The target, a DUF6624 domain-containing protein from Shewanella algae: MGQAPKELLDKLAATDHENTQKLKSMLNKRNWFAKSEIGEDGIDAAFLIIQHSPDIEFQEKMLPLLKQSFLNGDGITGQKVALLADRVHLSKGQKQIYGTQADVISGNVIFKPILDAETVDKRRAEMKLPPLDFYKKLLEEMYGIKDHPEIDLN

The starting design, a 66-residue minibinder: MELSDKELREELKEIMEQKLKQYEEIYQEIFPGEEISYEQVEEVKKLLDPSPGQLLAVLEQAKQQK

Computed backbone of the complex, before any changes:
Amino acid sequence: MGQAPKELLDKLAATDHENTQKLKSMLNKRNWFAKSEIGEDGIDAAFLIIQHSPDIEFQEKMLPLLKQSFLNGDGITGQKVALLADRVHLSKGQKQIYGTQADVISGNVIFKPILDAETVDKRRAEMKLPPLDFYKKLLEEMYGIKDHPEIDLN
Amino acid sequence: MELSDKELREELKEIMEQKLKQYEEIYQEIFPGEEISYEQVEEVKKLLDPSPGQLLAVLEQAKQQK
């Protein structure tokens, strides 16, 4: 796990907490933002605040609202929904639904536990995600662990 | 009072810039004195949603590639 100084990690956590409060204030009485209000960049920023929030109850509350935004084609991608769903499950000691969360251990990409792994690719497809094996190869390329010339990363 | 669409976009932009600067600070901790690649940080952020510790591990692997 990371070797960053404790002070840097504490600063990051405090910032994530502060941004959570700012986002709650910006939402005000909204359920969620329309893409027309804040654009794709704004949707990406608001999502990132939720994904990195230490407030698990807030993440749980927002998850179905973000899923509805994905289903409506209103700025949230299936990848974002899957990332948040897996974050919430893991934070509650539960297995991942979509296999979005992995560790790098001794130069290997190791997925955190996945619920019903035999059917994960079906669930991934529902969120417009590529199969898990393809995702692992993408991660290996990104981490610089292994070249996969059969994949077009562009 | 509700913020206008413009005000919301500006505040969210500032928050995103803050987050990217934090990832830059983590990168500088691993690669002191080297200029970081914005694209590397964005790719990690888009694909992994890393915790700070996971982000450090990813950047350390990239450093070994040199």

The site is mostly helical. The binder's first helix lies along target residues that include Leu12, Asp16, Met26 and Ile38, while its second and third helices meet the region around the target's Met142 and Tyr143. All structures and outcomes here are computed, and none has been checked by experiment. Each variant is compared with the parent sequence, meaning the best design so far.

## K45L in the second helix

What happens when leucine replaces the binder's Lys45? The variant ranks better. Lysine only grazes the target's Leu48, whereas leucine packs against it, probably giving that nonpolar side chain a more suitable partner. K45L joins the parent sequence.

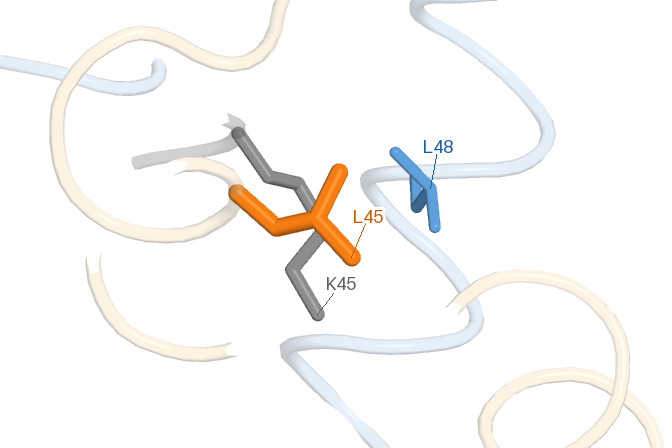
K45L beside target Leu48, with the old side chain gray, the new one orange and the target blue. Each close-up shows one of several predicted models, with close polar atoms joined by dashes; the text goes by what most predictions agree on, which may be fewer bonds.

## K19R in the first helix

Can arginine stand in for the binder's Lys19? K19R ranks worse. Both form a salt bridge with target Asp16, but arginine trades packing against target Leu48 for contacts with Leu12 and His52. Its bulkier tip may fit less comfortably despite carrying the same charge.

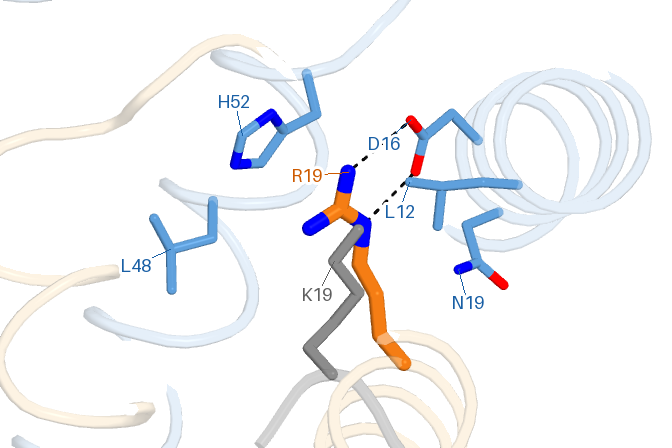
K19R among target Leu12, Asp16, Asn19, Leu48 and His52.

## Y23F in the first helix

Does the hydroxyl of the binder's Tyr23 matter? Y23F, which removes it, is predicted to bind more weakly. Tyrosine rests against target His52, while phenylalanine makes no lasting target contact, so the hydroxyl may help position the ring.

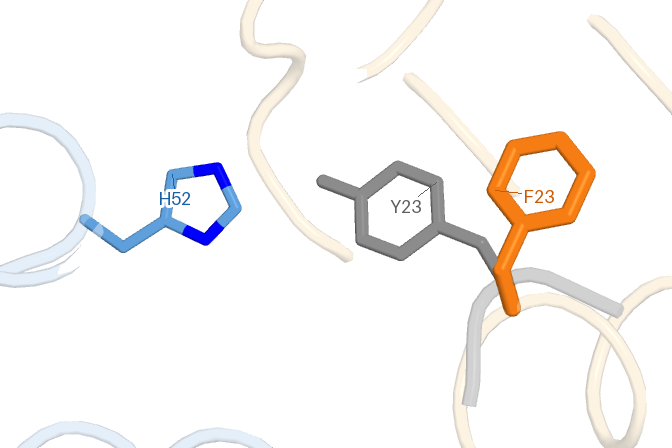
Y23F beside target His52.

## E29M in the first helix

How does methionine fare in place of the binder's Glu29? It is superior by the score. Glutamate hardly reaches target Ala4, but methionine settles against Ala4, Pro5 and Leu8. A flexible, uncharged chain plausibly suits this nonpolar patch, and E29M is carried forward.

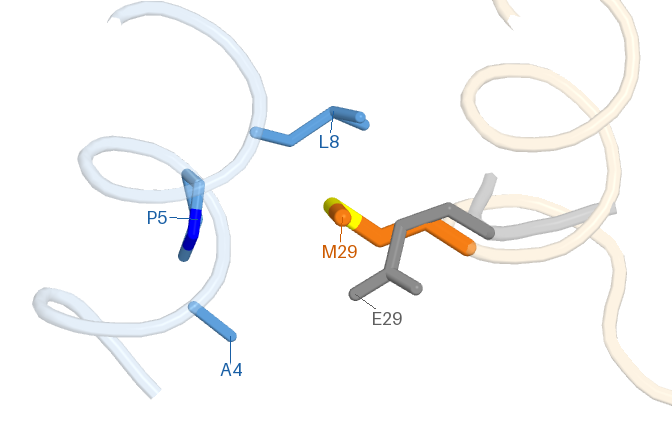
E29M with target Ala4, Pro5 and Leu8.

## A62E in the third helix

What if the binder's Ala62 becomes glutamate? The variant ranks far worse. Alanine lightly brushes target Tyr143, Gly144 and Ile145. Glutamate finds no stable partner, and binder Gln61 loses its hydrogen bond to the backbone of target Ser106. The added size and charge may unsettle this region.

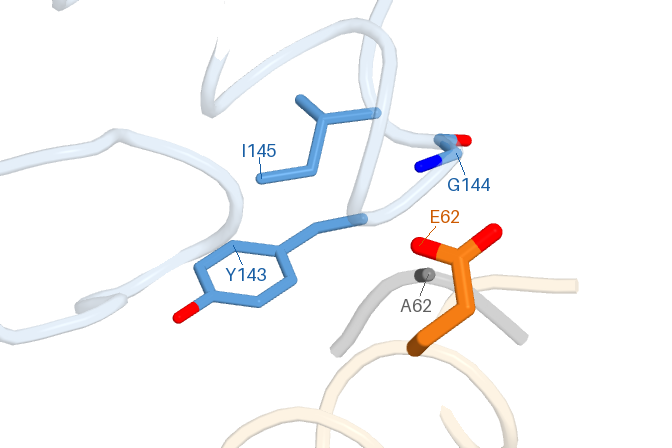
A62E near target Tyr143, Gly144 and Ile145.

## P50L in the loop

How does the binder's loop respond to leucine at Pro50? P50L is inferior by the score. Proline only skims target His52 and Tyr143, whereas leucine packs against Tyr143 and hydrogen-bonds to His52 through its backbone. However, the binder's first helix loses contacts with target Pro5, Leu12 and Thr15, so proline's rigidity may help align the binder.

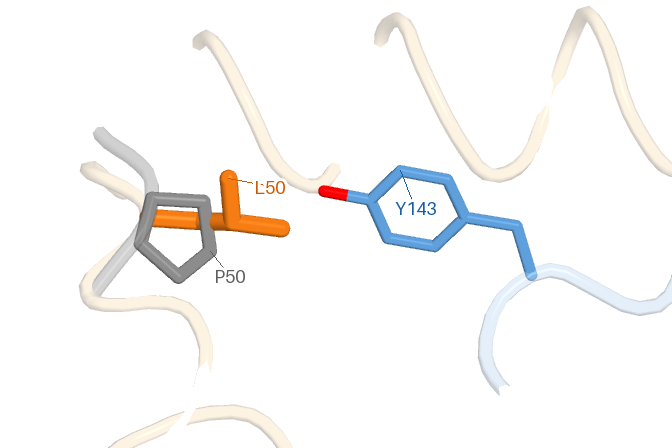
P50L beside target Tyr143.

## L12I in the first helix

Is isoleucine interchangeable with the binder's Leu12? L12I ranks far worse. Leucine nestles among target Met26, Ile38, Gly42, Ala45 and Ala46, but the variant cannot be placed reliably on the target. Isoleucine branches closer to the backbone and might fit poorly, though there are no dependable new contacts to support that explanation.

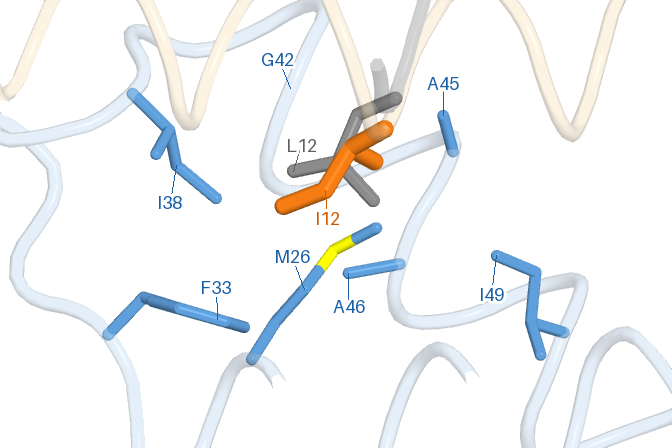
L12I with target Met26, Phe33, Ile38, Gly42, Ala45, Ala46 and Ile49.

## L8D in the first helix

What does aspartate do in place of the binder's Leu8? The ranking hardly moves. Leucine touches target Met26 and Ile38, while aspartate keeps Met26 and forms salt bridges with Lys29 and Arg30. These may offset the lost packing. The parent sequence keeps leucine.

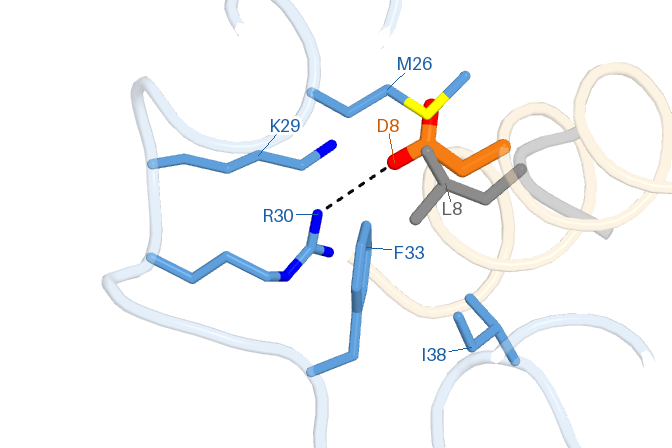
L8D among target Met26, Lys29, Arg30, Phe33 and Ile38.

## L8V in the first helix

And valine at the same position? L8V comes out about level with the parent sequence and is not adopted. Valine retains leucine's contacts with target Met26 and Ile38 and adds Phe33. This position appears to accept quite different chemistries.

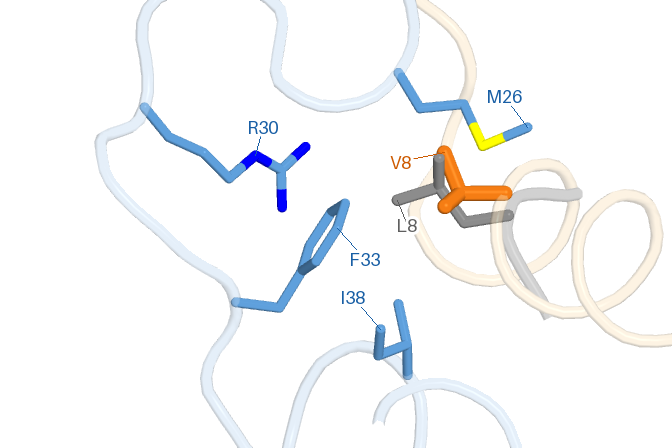
L8V among target Met26, Arg30, Phe33 and Ile38.

## Q22E in the first helix

What follows from turning the binder's Gln22 into glutamate? Predicted binding is tighter, and Q22E is kept. Both residues lie against target Leu12, but glutamate gives up a hydrogen bond to Thr15. Elsewhere, binder Asp49 gains contact with target His52. These changes do not clearly explain the improvement.

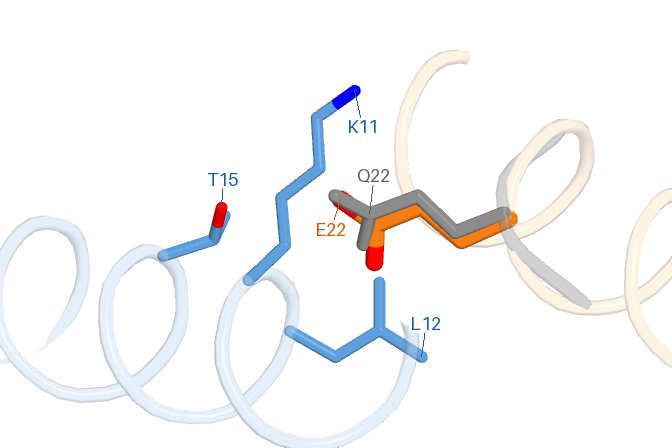
Q22E near target Lys11, Leu12 and Thr15.

## S51Y in the loop

Does tyrosine suit the place of the binder's Ser51? S51Y ranks worse. Serine makes only glancing contact with target His52 and Arg87, while tyrosine leans on Arg87. Binder Asp49 also exchanges its packing against target His52 for other contacts, a rearrangement that may cost more than the ring provides.

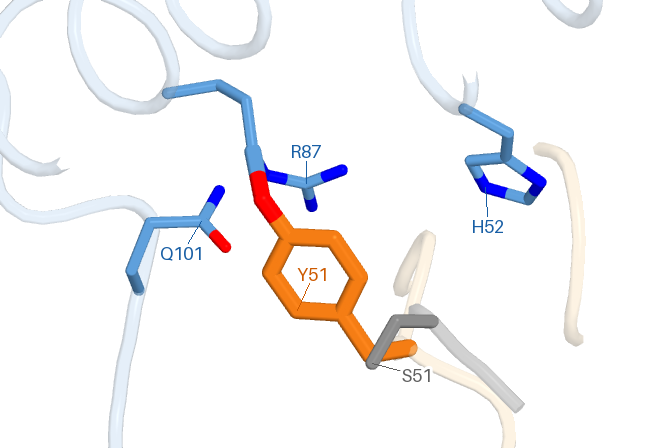
S51Y with target His52, Arg87 and Gln101.

## D49P in the loop

What about proline for the binder's Asp49? D49P ranks better and enters the parent sequence. Aspartate engages the target's polar Gln51, His52 and Arg87. Proline instead sits against target Phe47 and Leu48, with a backbone hydrogen bond to His52, and binder Lys19 gains a hydrogen bond to that histidine too. The ring may supply nonpolar contact while steadying the loop.

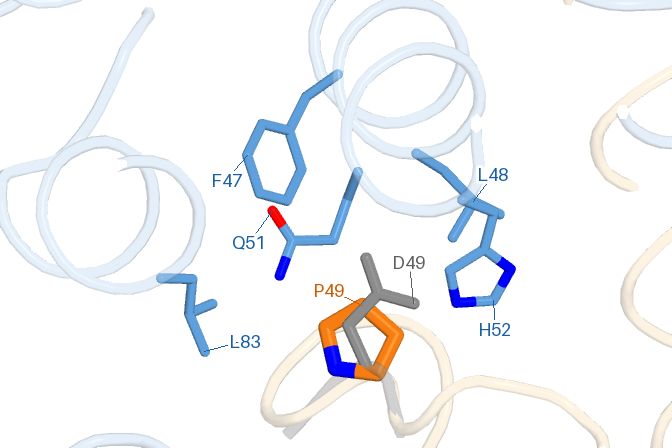
D49P among target Phe47, Leu48, Gln51, His52 and Leu83.

## Q61N in the third helix

What comes of shortening the binder's Gln61 to asparagine? The variant is predicted to bind more weakly. Contact with target Val104 survives, but the hydrogen bond moves from the backbone of target Ser106 to that of Gly107. Glutamine's longer reach may allow a better placement of the helix.

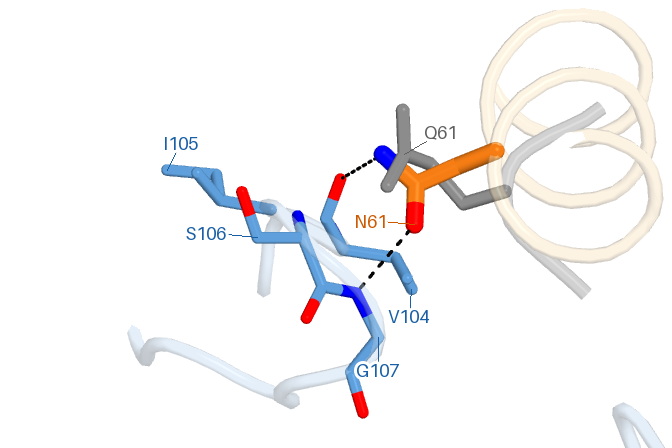
Q61N beside target Val104, Ile105, Ser106 and Gly107.

## L55F in the third helix

How does phenylalanine compare with the binder's Leu55? By the score, it is inferior. Leucine makes faint contact with target Tyr143, and the larger ring finds no consistent target contact. Binder Tyr23 also loses target His52, suggesting that the bulk disturbs other parts of the interface.

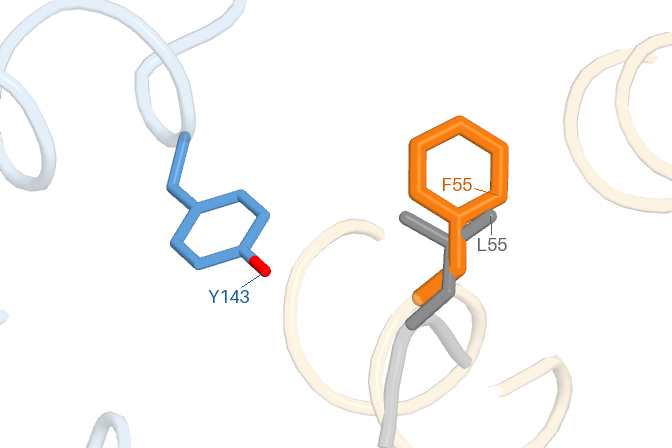
L55F near target Tyr143.

## V44M in the second helix

What if methionine replaces the binder's Val44? This mutation ranks far worse. Valine packs against target Met142, whereas methionine, despite its length, scarcely meets Met142 or Tyr143. Binder Gln40 and Leu47 lose their contacts with Met142 as well, so a compact side chain probably helps seat this helix.

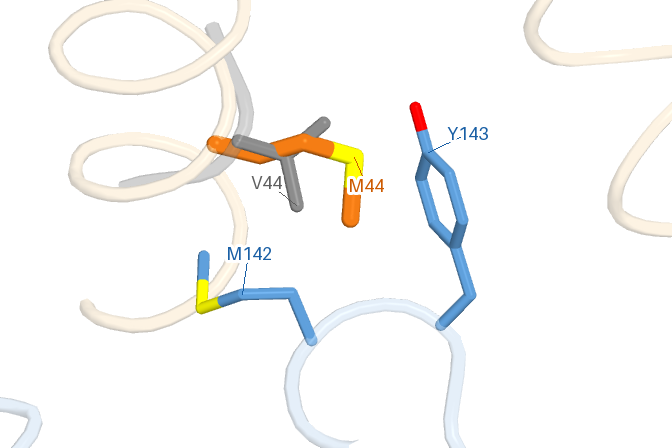
V44M with target Met142 and Tyr143.

## Q54E in the third helix

Does glutamate at the binder's Gln54 make a difference? Q54E ranks about the same and is not retained. Glutamine has no regular target partner, while glutamate forms a salt bridge with target Arg87. The cost of drawing both charges away from water may cancel the benefit.

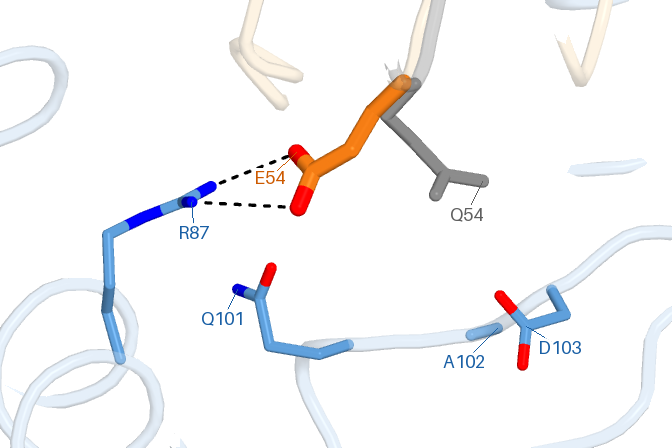
Q54E near target Arg87, Gln101, Ala102 and Asp103.

## P49I in the loop

Can isoleucine take over from the binder's Pro49? P49I is predicted to bind far more weakly. Isoleucine keeps target Phe47 and packs against Gln51, His52 and Leu83, but lacks proline's contact with target Leu48 and its backbone hydrogen bond to His52. Proline's advantage over both aspartate and isoleucine suggests that its geometry matters beyond its nonpolar character.

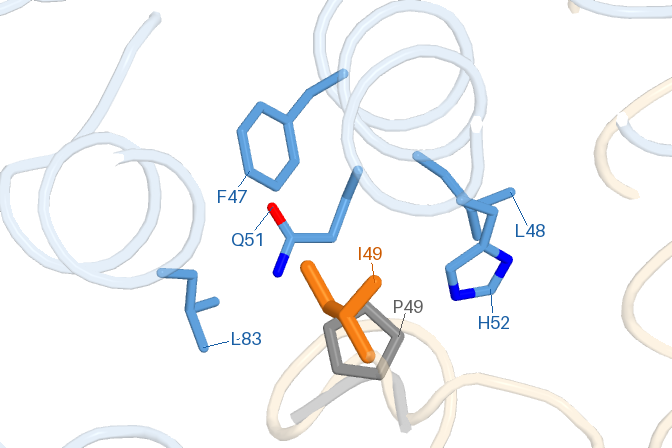
P49I among target Phe47, Leu48, Gln51, His52 and Leu83.

## E11Q in the first helix

Does the charge on the binder's Glu11 count? E11Q leaves the ranking essentially unchanged, and the parent sequence stands. Both side chains rest against target Met26, a contact that seems to need no charge.

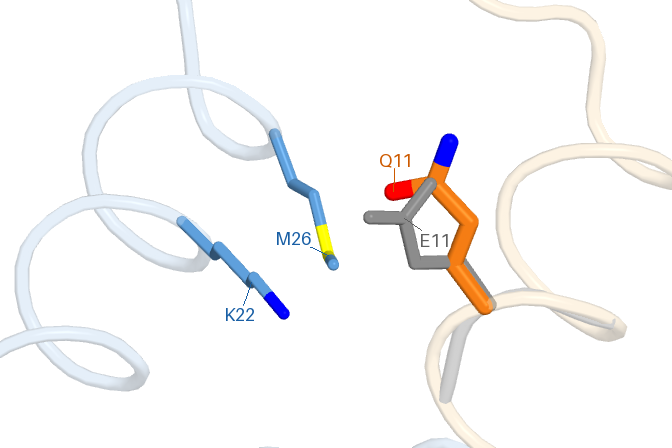
E11Q beside target Lys22 and Met26.

## What this target wants

The best design overall combines K45L, E29M, Q22E and D49P, and ranks far better than the start, with a confidently predicted interface.

Its sequence: MELSDKELREELKEIMEQKLKEYEEIYQMIFPGEEISYEQVEEVLKLLPPSPGQLLAVLEQAKQQK

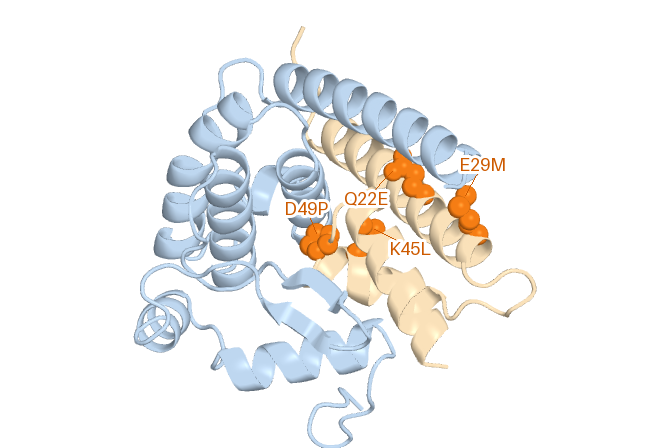
The final complex, with the target pale blue, the binder pale orange and the mutated side chains as orange spheres.

The predictions favor nonpolar side chains of particular shapes. These are binder Leu12 in the target's pocket around Met26 and Ile38, Met29 against target Pro5 and Leu8, compact Val44 on target Met142, and Leu45 on target Leu48. In the binder's loop, they favor proline at both 49 and 50, next to target His52.

Among polar binder residues, the preferred choices are Lys19 for target Asp16 and His52, Tyr23 beside that histidine, and Gln61 reaching the backbone of target Ser106. Glutamate is favored at binder position 22 for unclear reasons, while positions 8, 11 and 54 tolerate the mutations tried.

The predictions most strongly discourage isoleucine at binder position 12 or 49, methionine at 44 and glutamate at 62, and they also disfavor the aromatic rings tried at 51 and 55. New salt bridges alone bring no clear gain here, and most of the computed improvements come with well-fitted nonpolar contacts.